# Designing a minibinder for the ribonuclease VapC

The target, an archaeal VapC ribonuclease: MARVVVDANVLIAARLSRDQNHDRAVAISRAVDHGTLPTAYVLSDVLEEVINYLQRKGSHDVAVRTLDAIIESSGFEIVHTPKRDIDAGRSLFRKYESLSLTDAVIAASMGRRELEFLYSFDDGFDAVDGITRITTATNPFE

The starting binder, 73 residues long: DELEARIEELREQLRAIKKRFKEIQEAAGAEGYFEGMAILENSDDPEKRKVPEDFRAEFYPVKDELRALEAQQ

The predicted pose of the binder on its target:
Amino acid sequence: MARVVVDANVLIAARLSRDQNHDRAVAISRAVDHGTLPTAYVLSDVLEEVINYLQRKGSHDVAVRTLDAIIESSGFEIVHTPKRDIDAGRSLFRKYESLSLTDAVIAASMGRRELEFLYSFDDGFDAVDGITRITTATNPFE
Amino acid sequence: DELEARIEELREQLRAIKKRFKEIQEAAGAEGYFEGMAILENSDDPEKRKVPEDFRAEFYPVKDELRALEAQQ
Repeated sequence: MARVVVDANVLIAARLSRDQNHDRAVAISRAVDHGTLPTAYVLSDVLEEVINYLQRKGSHDVAVRTLDAIIESSGFEIVHTPKRDIDAGRSLFRKYESLSLTDAVIAASMGRRELEFLYSFDDGFDAVDGITRITTATNPFE
Repeated sequence: DELEARIEELREQLRAIKKRFKEIQEAAGAEGYFEGMAILENSDDPEKRKVPEDFRAEFYPVKDELRALEAQQ
């Protein structure tokens, strides 16, 4: 069963009309939601980052509606970020200068779950062996 | 093991609810939950507004049970 991962910056950009990546982020989010892309995992710490950012930069209403939309969408699936992913993420964070700790934990989670494809506008992931970063609504399994 | 089996059963129920309501949502003229439920819930047509209401009435009891069981892990 094919799965992909979505980074916080895609979900954030899709909700902020002035974001430079807004149009691409909307295209990705719609394609996931409509089932033309595989189900996209949203890691639990990524979800927290998205909602906290939207509340700060947008409004509480935008944050609530975005949280509900992610929970309710058939195309997104929220998955837990356990301590073992944080532990493995520490090792990747030390190895890859281009990654924040949050990004390193995403990479660790993807490795454990045997997932290759990440929708993200952060080119820091390009250094990570085993991750293929995608910035458009392209289905990597077609 | 029995807990894990029940958790997976609830996850399957949630996926089935989402799939069925995606079809209902599309028949009501809106596609996708990310944008489509917002369109329906803000419609002037009460039949269209009922679609997200019915979805949430079915979805959240199952979601809440799943959350309670996952907290036991």

The site centres on the target's Ile71, Glu72, Ser73 and Ser74, with Arg15, Asp33 and His34 alongside. The binder meets it with three helices, chiefly through Lys18 on the first, Tyr33 and Phe34 on the second, and Phe55, Arg56, Phe59 and Tyr60 on the third.

All structures and binding effects here are predicted, not measured. Each variant is built from and compared with the incumbent, the leading design at that point.

## F34W and F55N

What happens when binder Phe34 grows to tryptophan and Phe55 becomes asparagine? The variant ranks worse and is dropped. Phe34 lies against the target's Arg15, Asp33, Ala69 and Phe76, and Phe55 against its Glu72, but the variant cannot be placed reliably. Added bulk at 34 or the lost ring at 55 could be responsible.

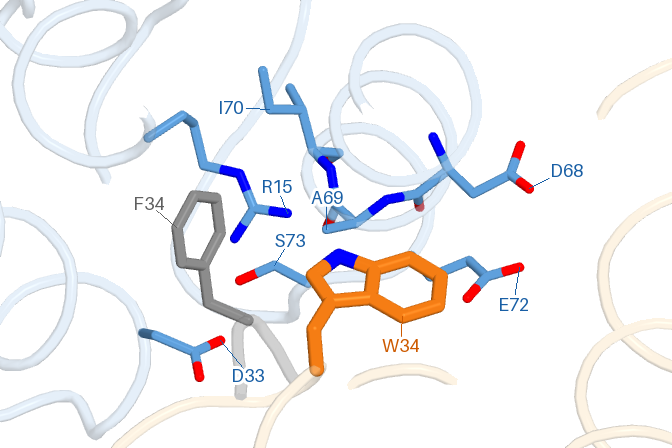
F34W, laid onto the earlier pose near target Arg15, Asp33 and Ala69, with the old side chain gray, the new one orange and target residues blue. The close-ups each come from a single predicted structure, whose polar contacts are dashed; the text counts only contacts that most of the models share.

## I17M and R67E

How does the binder fare with methionine at 17 in its first helix and glutamate at 67 in its third? Computed binding goes up sharply, and this variant becomes the incumbent.

Neither position holds a steady target contact before or after, so the effect seems indirect and cannot be assigned to either change. The binder shifts: its Tyr33 reaches target Asp68 and Ala69, its Glu31 backbone hydrogen-bonds to target His34, and its Lys18 loses a bond to the target's Ile71 backbone.

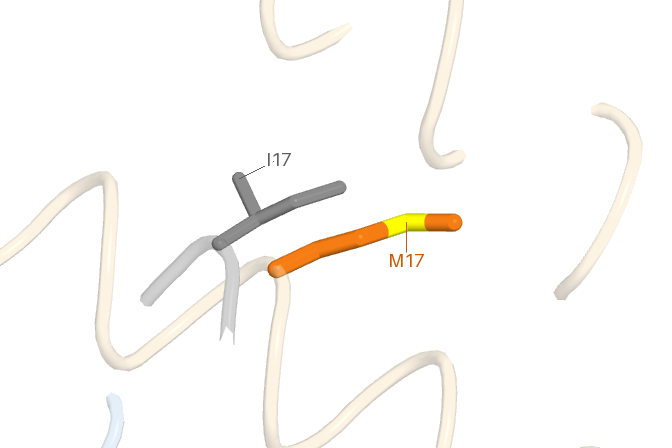
I17M, with no target residue close enough to be drawn.

## Y33F and K63L

What if binder Tyr33 loses its hydroxyl while Lys63 becomes leucine? The predicted effect is strongly negative. Phe33 sits toward the target's Ser29, Ile70 and Phe76, without the tyrosine's hydrogen bonds to Asp33 and Glu72. Leu63 only grazes target Ile71, where the lysine rested, and binder Arg15 loses its salt bridge to target Glu77. This variant cannot separate the two changes.

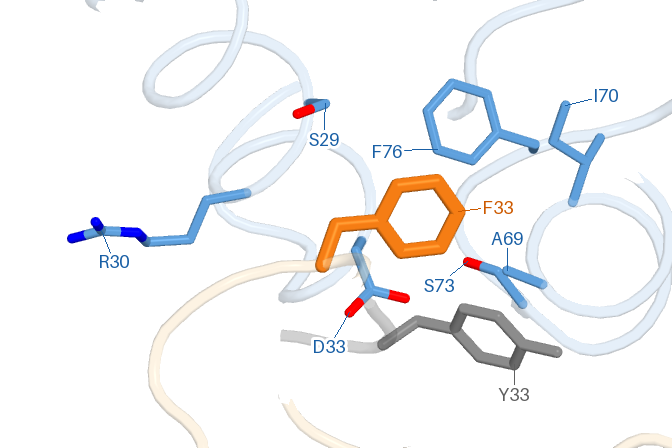
Y33F near target Ser29, Asp33, Ile70 and Phe76, with the old binder laid onto the new pose.

## K22A

What does shortening Lys22, in the binder's first helix, to alanine do? It is predicted to impair binding. The lysine hydrogen-bonds to the backbone of target His34, whereas alanine merely brushes Ser74. A long hydrogen-bond donor probably helps secure this edge of the site.

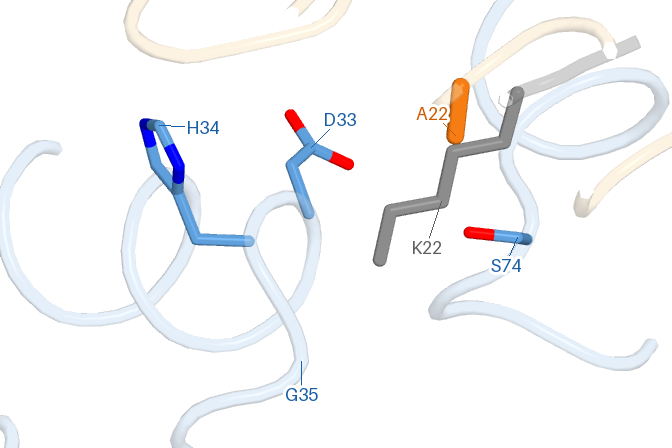
K22A beside target Asp33, His34, Gly35 and Ser74.

## E31A

How does alanine compare with Glu31 in the binder's loop? The variant ranks far worse. The backbone hydrogen bond to target His34 survives, so the local contact does not explain the result. The binder does move, separating its Arg15 from target Glu77 and its Lys18 from target Glu72. Perhaps so small a side chain lets the loop settle differently.

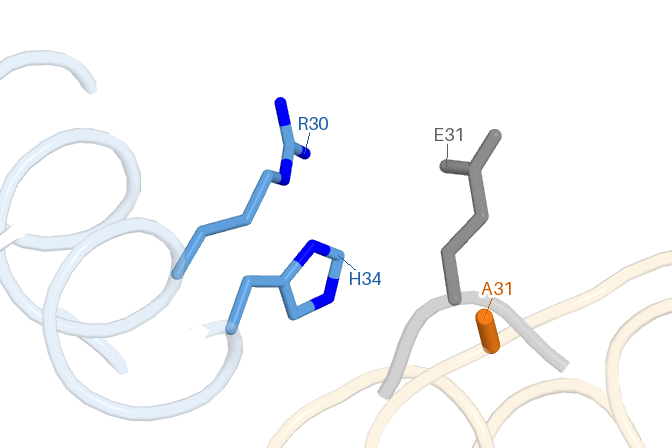
E31A near target Arg30 and His34.

## R56T

What follows when Arg56, in the binder's third helix, becomes threonine? By the model, the variant is much less likely to bind. Arginine forms salt bridges with target Asp68 and Glu72, and without it no dependable binding position emerges. Threonine is short and neutral, so it probably cannot reach or balance these acids.

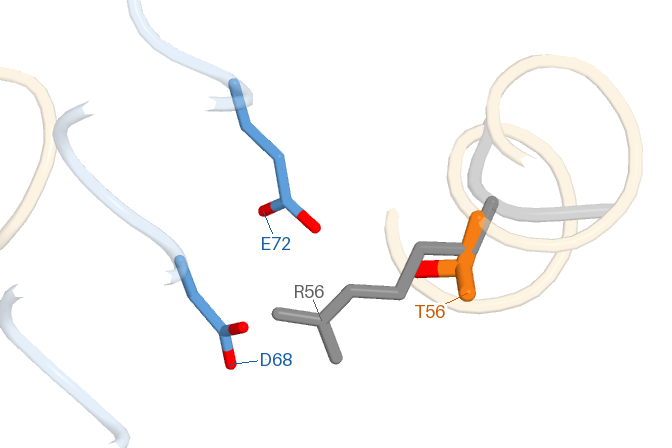
R56T, laid onto the earlier pose beside target Asp68 and Glu72.

## K18P

What is the effect of proline in place of binder Lys18? Computed binding goes down steeply. The lysine lies along target residues 72 to 74 and hydrogen-bonds to the backbone of Ser73 and Phe76, while the variant's placement is uncertain. Proline cannot donate those bonds and may also distort the first helix.

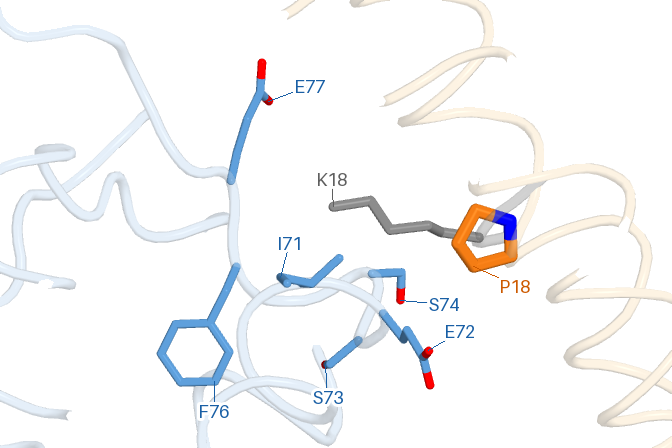
K18P, laid onto the earlier pose near target Glu72, Ser73, Ser74 and Phe76.

## R56I and E70D

How do isoleucine at 56 and aspartate at 70, both in the binder's third helix, perform together? The variant ranks far worse. No convincing complex is predicted. Like threonine, isoleucine offers no charge to target Asp68 and Glu72, which could be explanation enough. Binder Glu70 only skims target His80, but shortening it may contribute too.

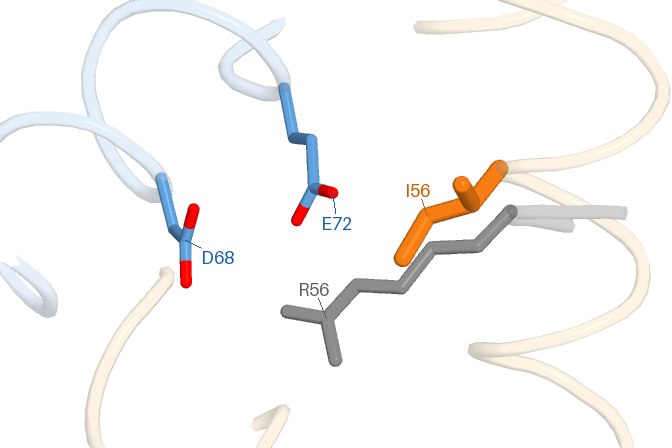
R56I beside target Asp68 and Glu72.

## Y33W and F55Y

What happens when binder Tyr33 enlarges to tryptophan and Phe55 to tyrosine? The pair is predicted to impair binding severely. Tyr33 fits among the target's Asp68, Ala69, Glu72 and Ser73, and Phe55 also leans on Glu72. The variant has no trustworthy placement. Crowding is plausible, though either change could cause it.

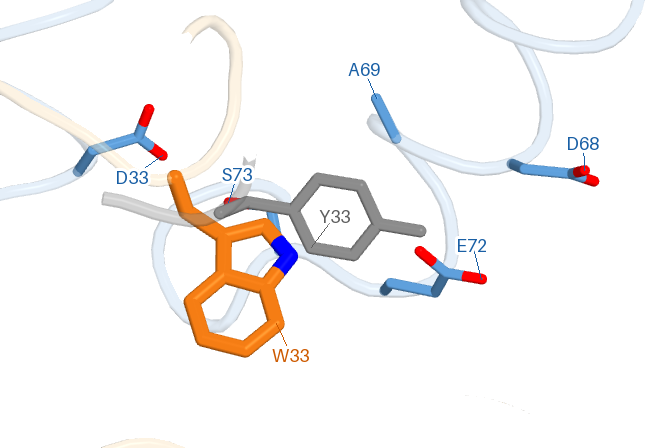
Y33W among target Asp33, Asp68, Ala69, Glu72 and Ser73.

## E70S

What does serine do in place of Glu70, near the binder's C-terminus? The predicted effect is negative and large. The faint contact with target His80 disappears, which seems too little to explain it. The binder also shifts, losing the contacts of its Arg15 with target Glu77 and of its Lys18 side chain with target Glu72.

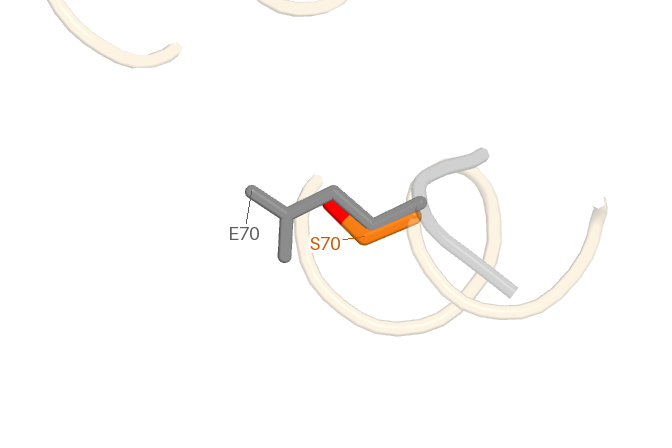
E70S, with the old binder laid onto the new pose and no target residue close enough to be drawn.

## Y33F and Y60N

What if binder Tyr33 becomes phenylalanine and Tyr60 becomes asparagine? Computed binding goes far down. Both tyrosines hydrogen-bond to target Glu72, and Tyr60 also covers Ile71. The variant, which the model cannot dock with confidence, gives up both hydroxyls and the ring at 60. The share of each change is unresolved.

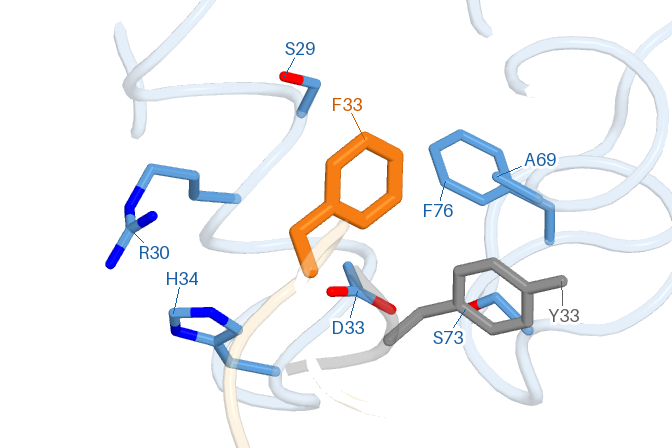
Y33F, laid onto the earlier pose near target Asp33, Ala69, Ser73 and Phe76.

## R15H

How does histidine serve in place of Arg15 in the binder's first helix? The variant is far less likely to bind, by the model. Arginine forms a salt bridge with target Glu77 while sitting near the like charge of target Arg3. The shorter, mostly neutral histidine keeps no lasting contact, suggesting that the salt bridge outweighs the repulsion.

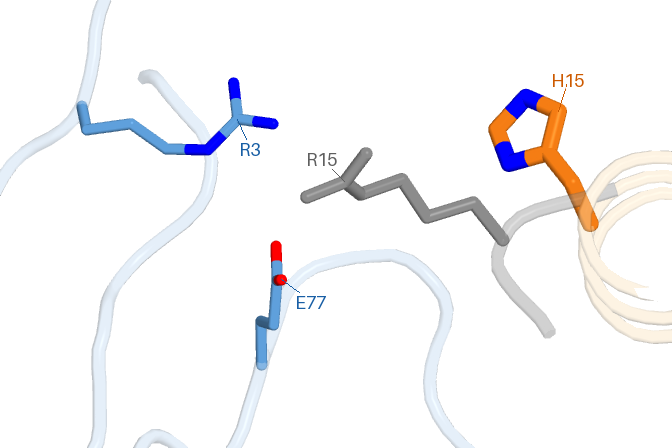
R15H near target Arg3 and Glu77.

## F34E

What comes of exchanging Phe34, in the binder's second helix, for glutamate? The change is predicted to improve binding, and the variant takes over as incumbent.

The phenylalanine lies against the target's Arg15, Arg65 and Ala69. Glutamate keeps the Ala69 contact and forms a salt bridge with target Arg15, so this positively charged patch appears to prefer an acid to a ring. Binder Lys18 also regains its bond to the target's Ile71 backbone, while binder Glu31 loses its bond to target His34.

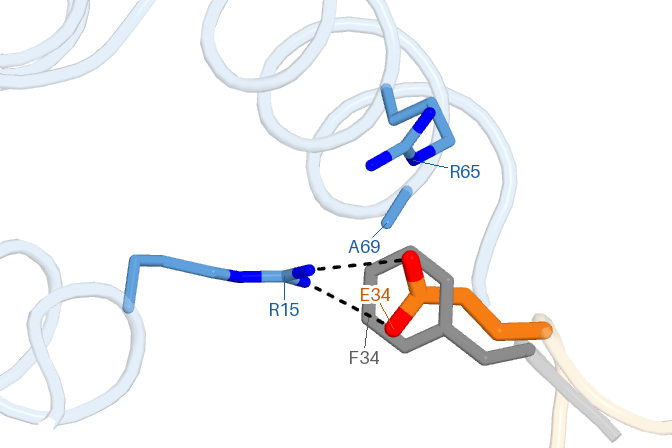
F34E beside target Arg15, Arg65 and Ala69.

## Y33F

What does phenylalanine at binder position 33 do by itself? The variant ranks about the same, and the incumbent stays. The hydrogen bond to target Glu72 and the contact with Asp68 go, but the ring still meets Ala69, Glu72 and Ser73, and the backbone still bonds to Asp33.

The hydroxyl therefore seems dispensable. That casts suspicion on K63L and Y60N in the earlier pairs, although those variants lacked Glu34.

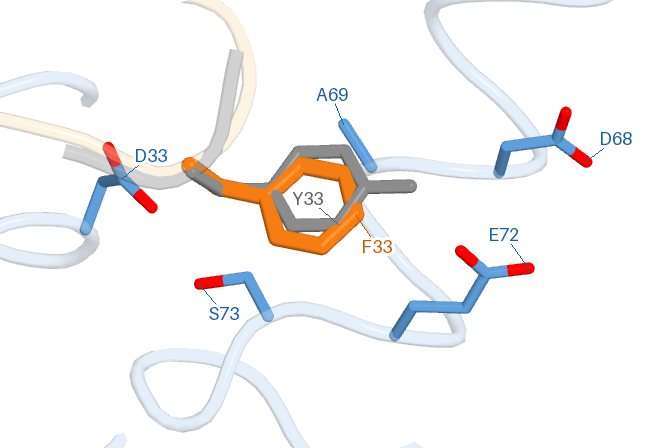
Y33F among target Asp33, Asp68, Ala69, Glu72 and Ser73.

## E31H

How does histidine compare with Glu31 in the binder's loop? Computed binding is essentially level, and the change is not kept. Glutamate now makes only glancing contact with target His34, while histidine bonds to it through the backbone. Given the alanine result, a sizeable polar residue may matter more here than negative charge.

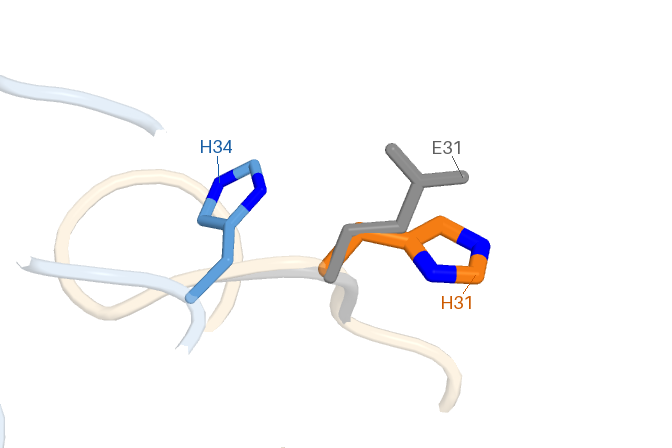
E31H beside target His34.

## K22R

What if binder Lys22 becomes arginine? The predicted effect is roughly neutral, so lysine stays. Arginine keeps the bond to the target's His34 backbone, adds one to the Asp33 backbone and rests against His34, while binder Lys18 loses its bond to target Ile71. Either long, basic side chain appears to serve.

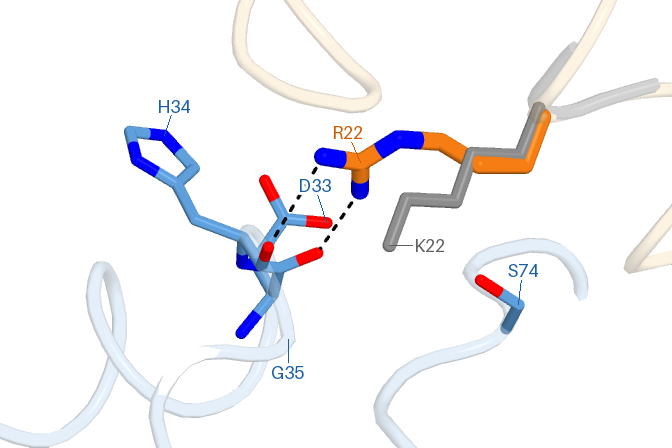
K22R near target Asp33, His34, Gly35 and Ser74.

## F59L

What happens when Phe59, in the binder's third helix, shrinks to leucine? The ranking hardly moves, and the incumbent remains. Phenylalanine sits against target Ile71, whereas leucine only grazes Ile71 and Glu72. Close contact from this ring seems to be optional.

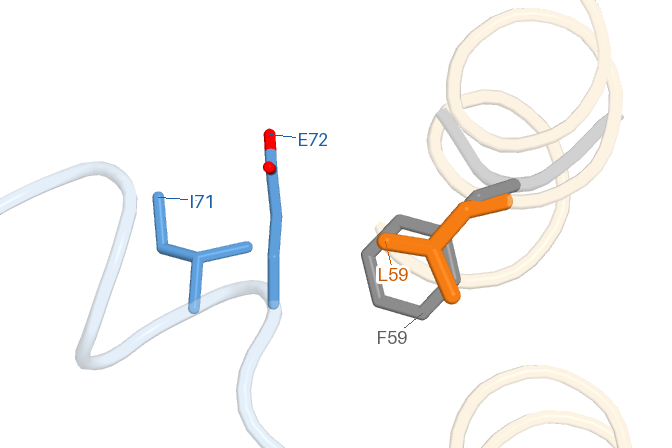
F59L beside target Ile71 and Glu72.

## K18F and Q73F

How does the binder fare with phenylalanine replacing both Lys18 and the terminal Gln73? The variant ranks far worse and is discarded. Lys18 hydrogen-bonds to the target backbone at Ile71, Ser73 and Phe76, Gln73 scarcely reaches target His80, and the variant finds no reliable position. As with proline, losing the lysine's amine is the likely cause, though Q73F is not tested alone.

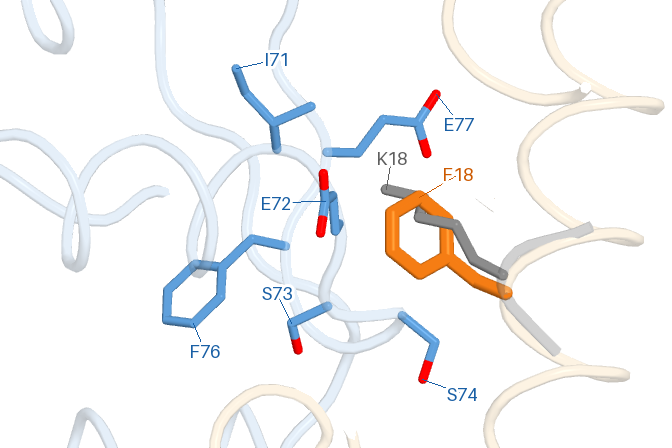
K18F, laid onto the earlier pose near target Ile71, Ser73 and Phe76.

## What this target wants

The best design overall carries I17M, R67E and F34E, and ranks far better than the start, with a confidently predicted interface.

Its sequence: DELEARIEELREQLRAMKKRFKEIQEAAGAEGYEEGMAILENSDDPEKRKVPEDFRAEFYPVKDELEALEAQQ

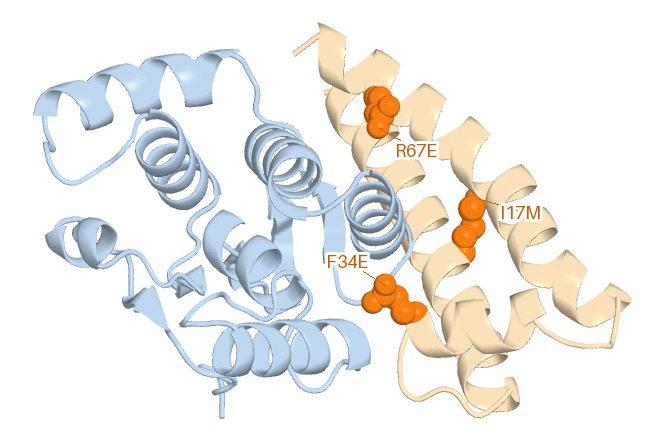
The whole final complex, with the target pale blue, the binder pale orange and side chains that differ from the start as orange spheres.

The predictions favor long, charged side chains matched to the target. Binder Lys18 supplies an amine to the backbone around target Ile71 to Phe76, Arg56 pairs with target Asp68 and Glu72, and Arg15 pairs with target Glu77. Binder Arg11 also bridges to Glu77, though it is never varied. Position 22 takes lysine or arginine to reach the target's His34 backbone, and position 34 does best with glutamate facing target Arg15.

Around target Ile71 and Glu72, the model favors tyrosine or phenylalanine at binder position 33 and accepts phenylalanine or leucine at 59. Phe55, Tyr60 and Lys63 are worth keeping, although the evidence for them comes only from paired changes. Met17 and Glu67 are likewise supported only as a pair, and act without steady target contact.

The predictions argue against removing the basic side chains at binder positions 15, 18, 22 and 56 and, more tentatively, against tryptophan at 33 or 34. They also disfavor alanine at 31 and serine at 70, where a light contact understates how much the computed binding depends on the residue.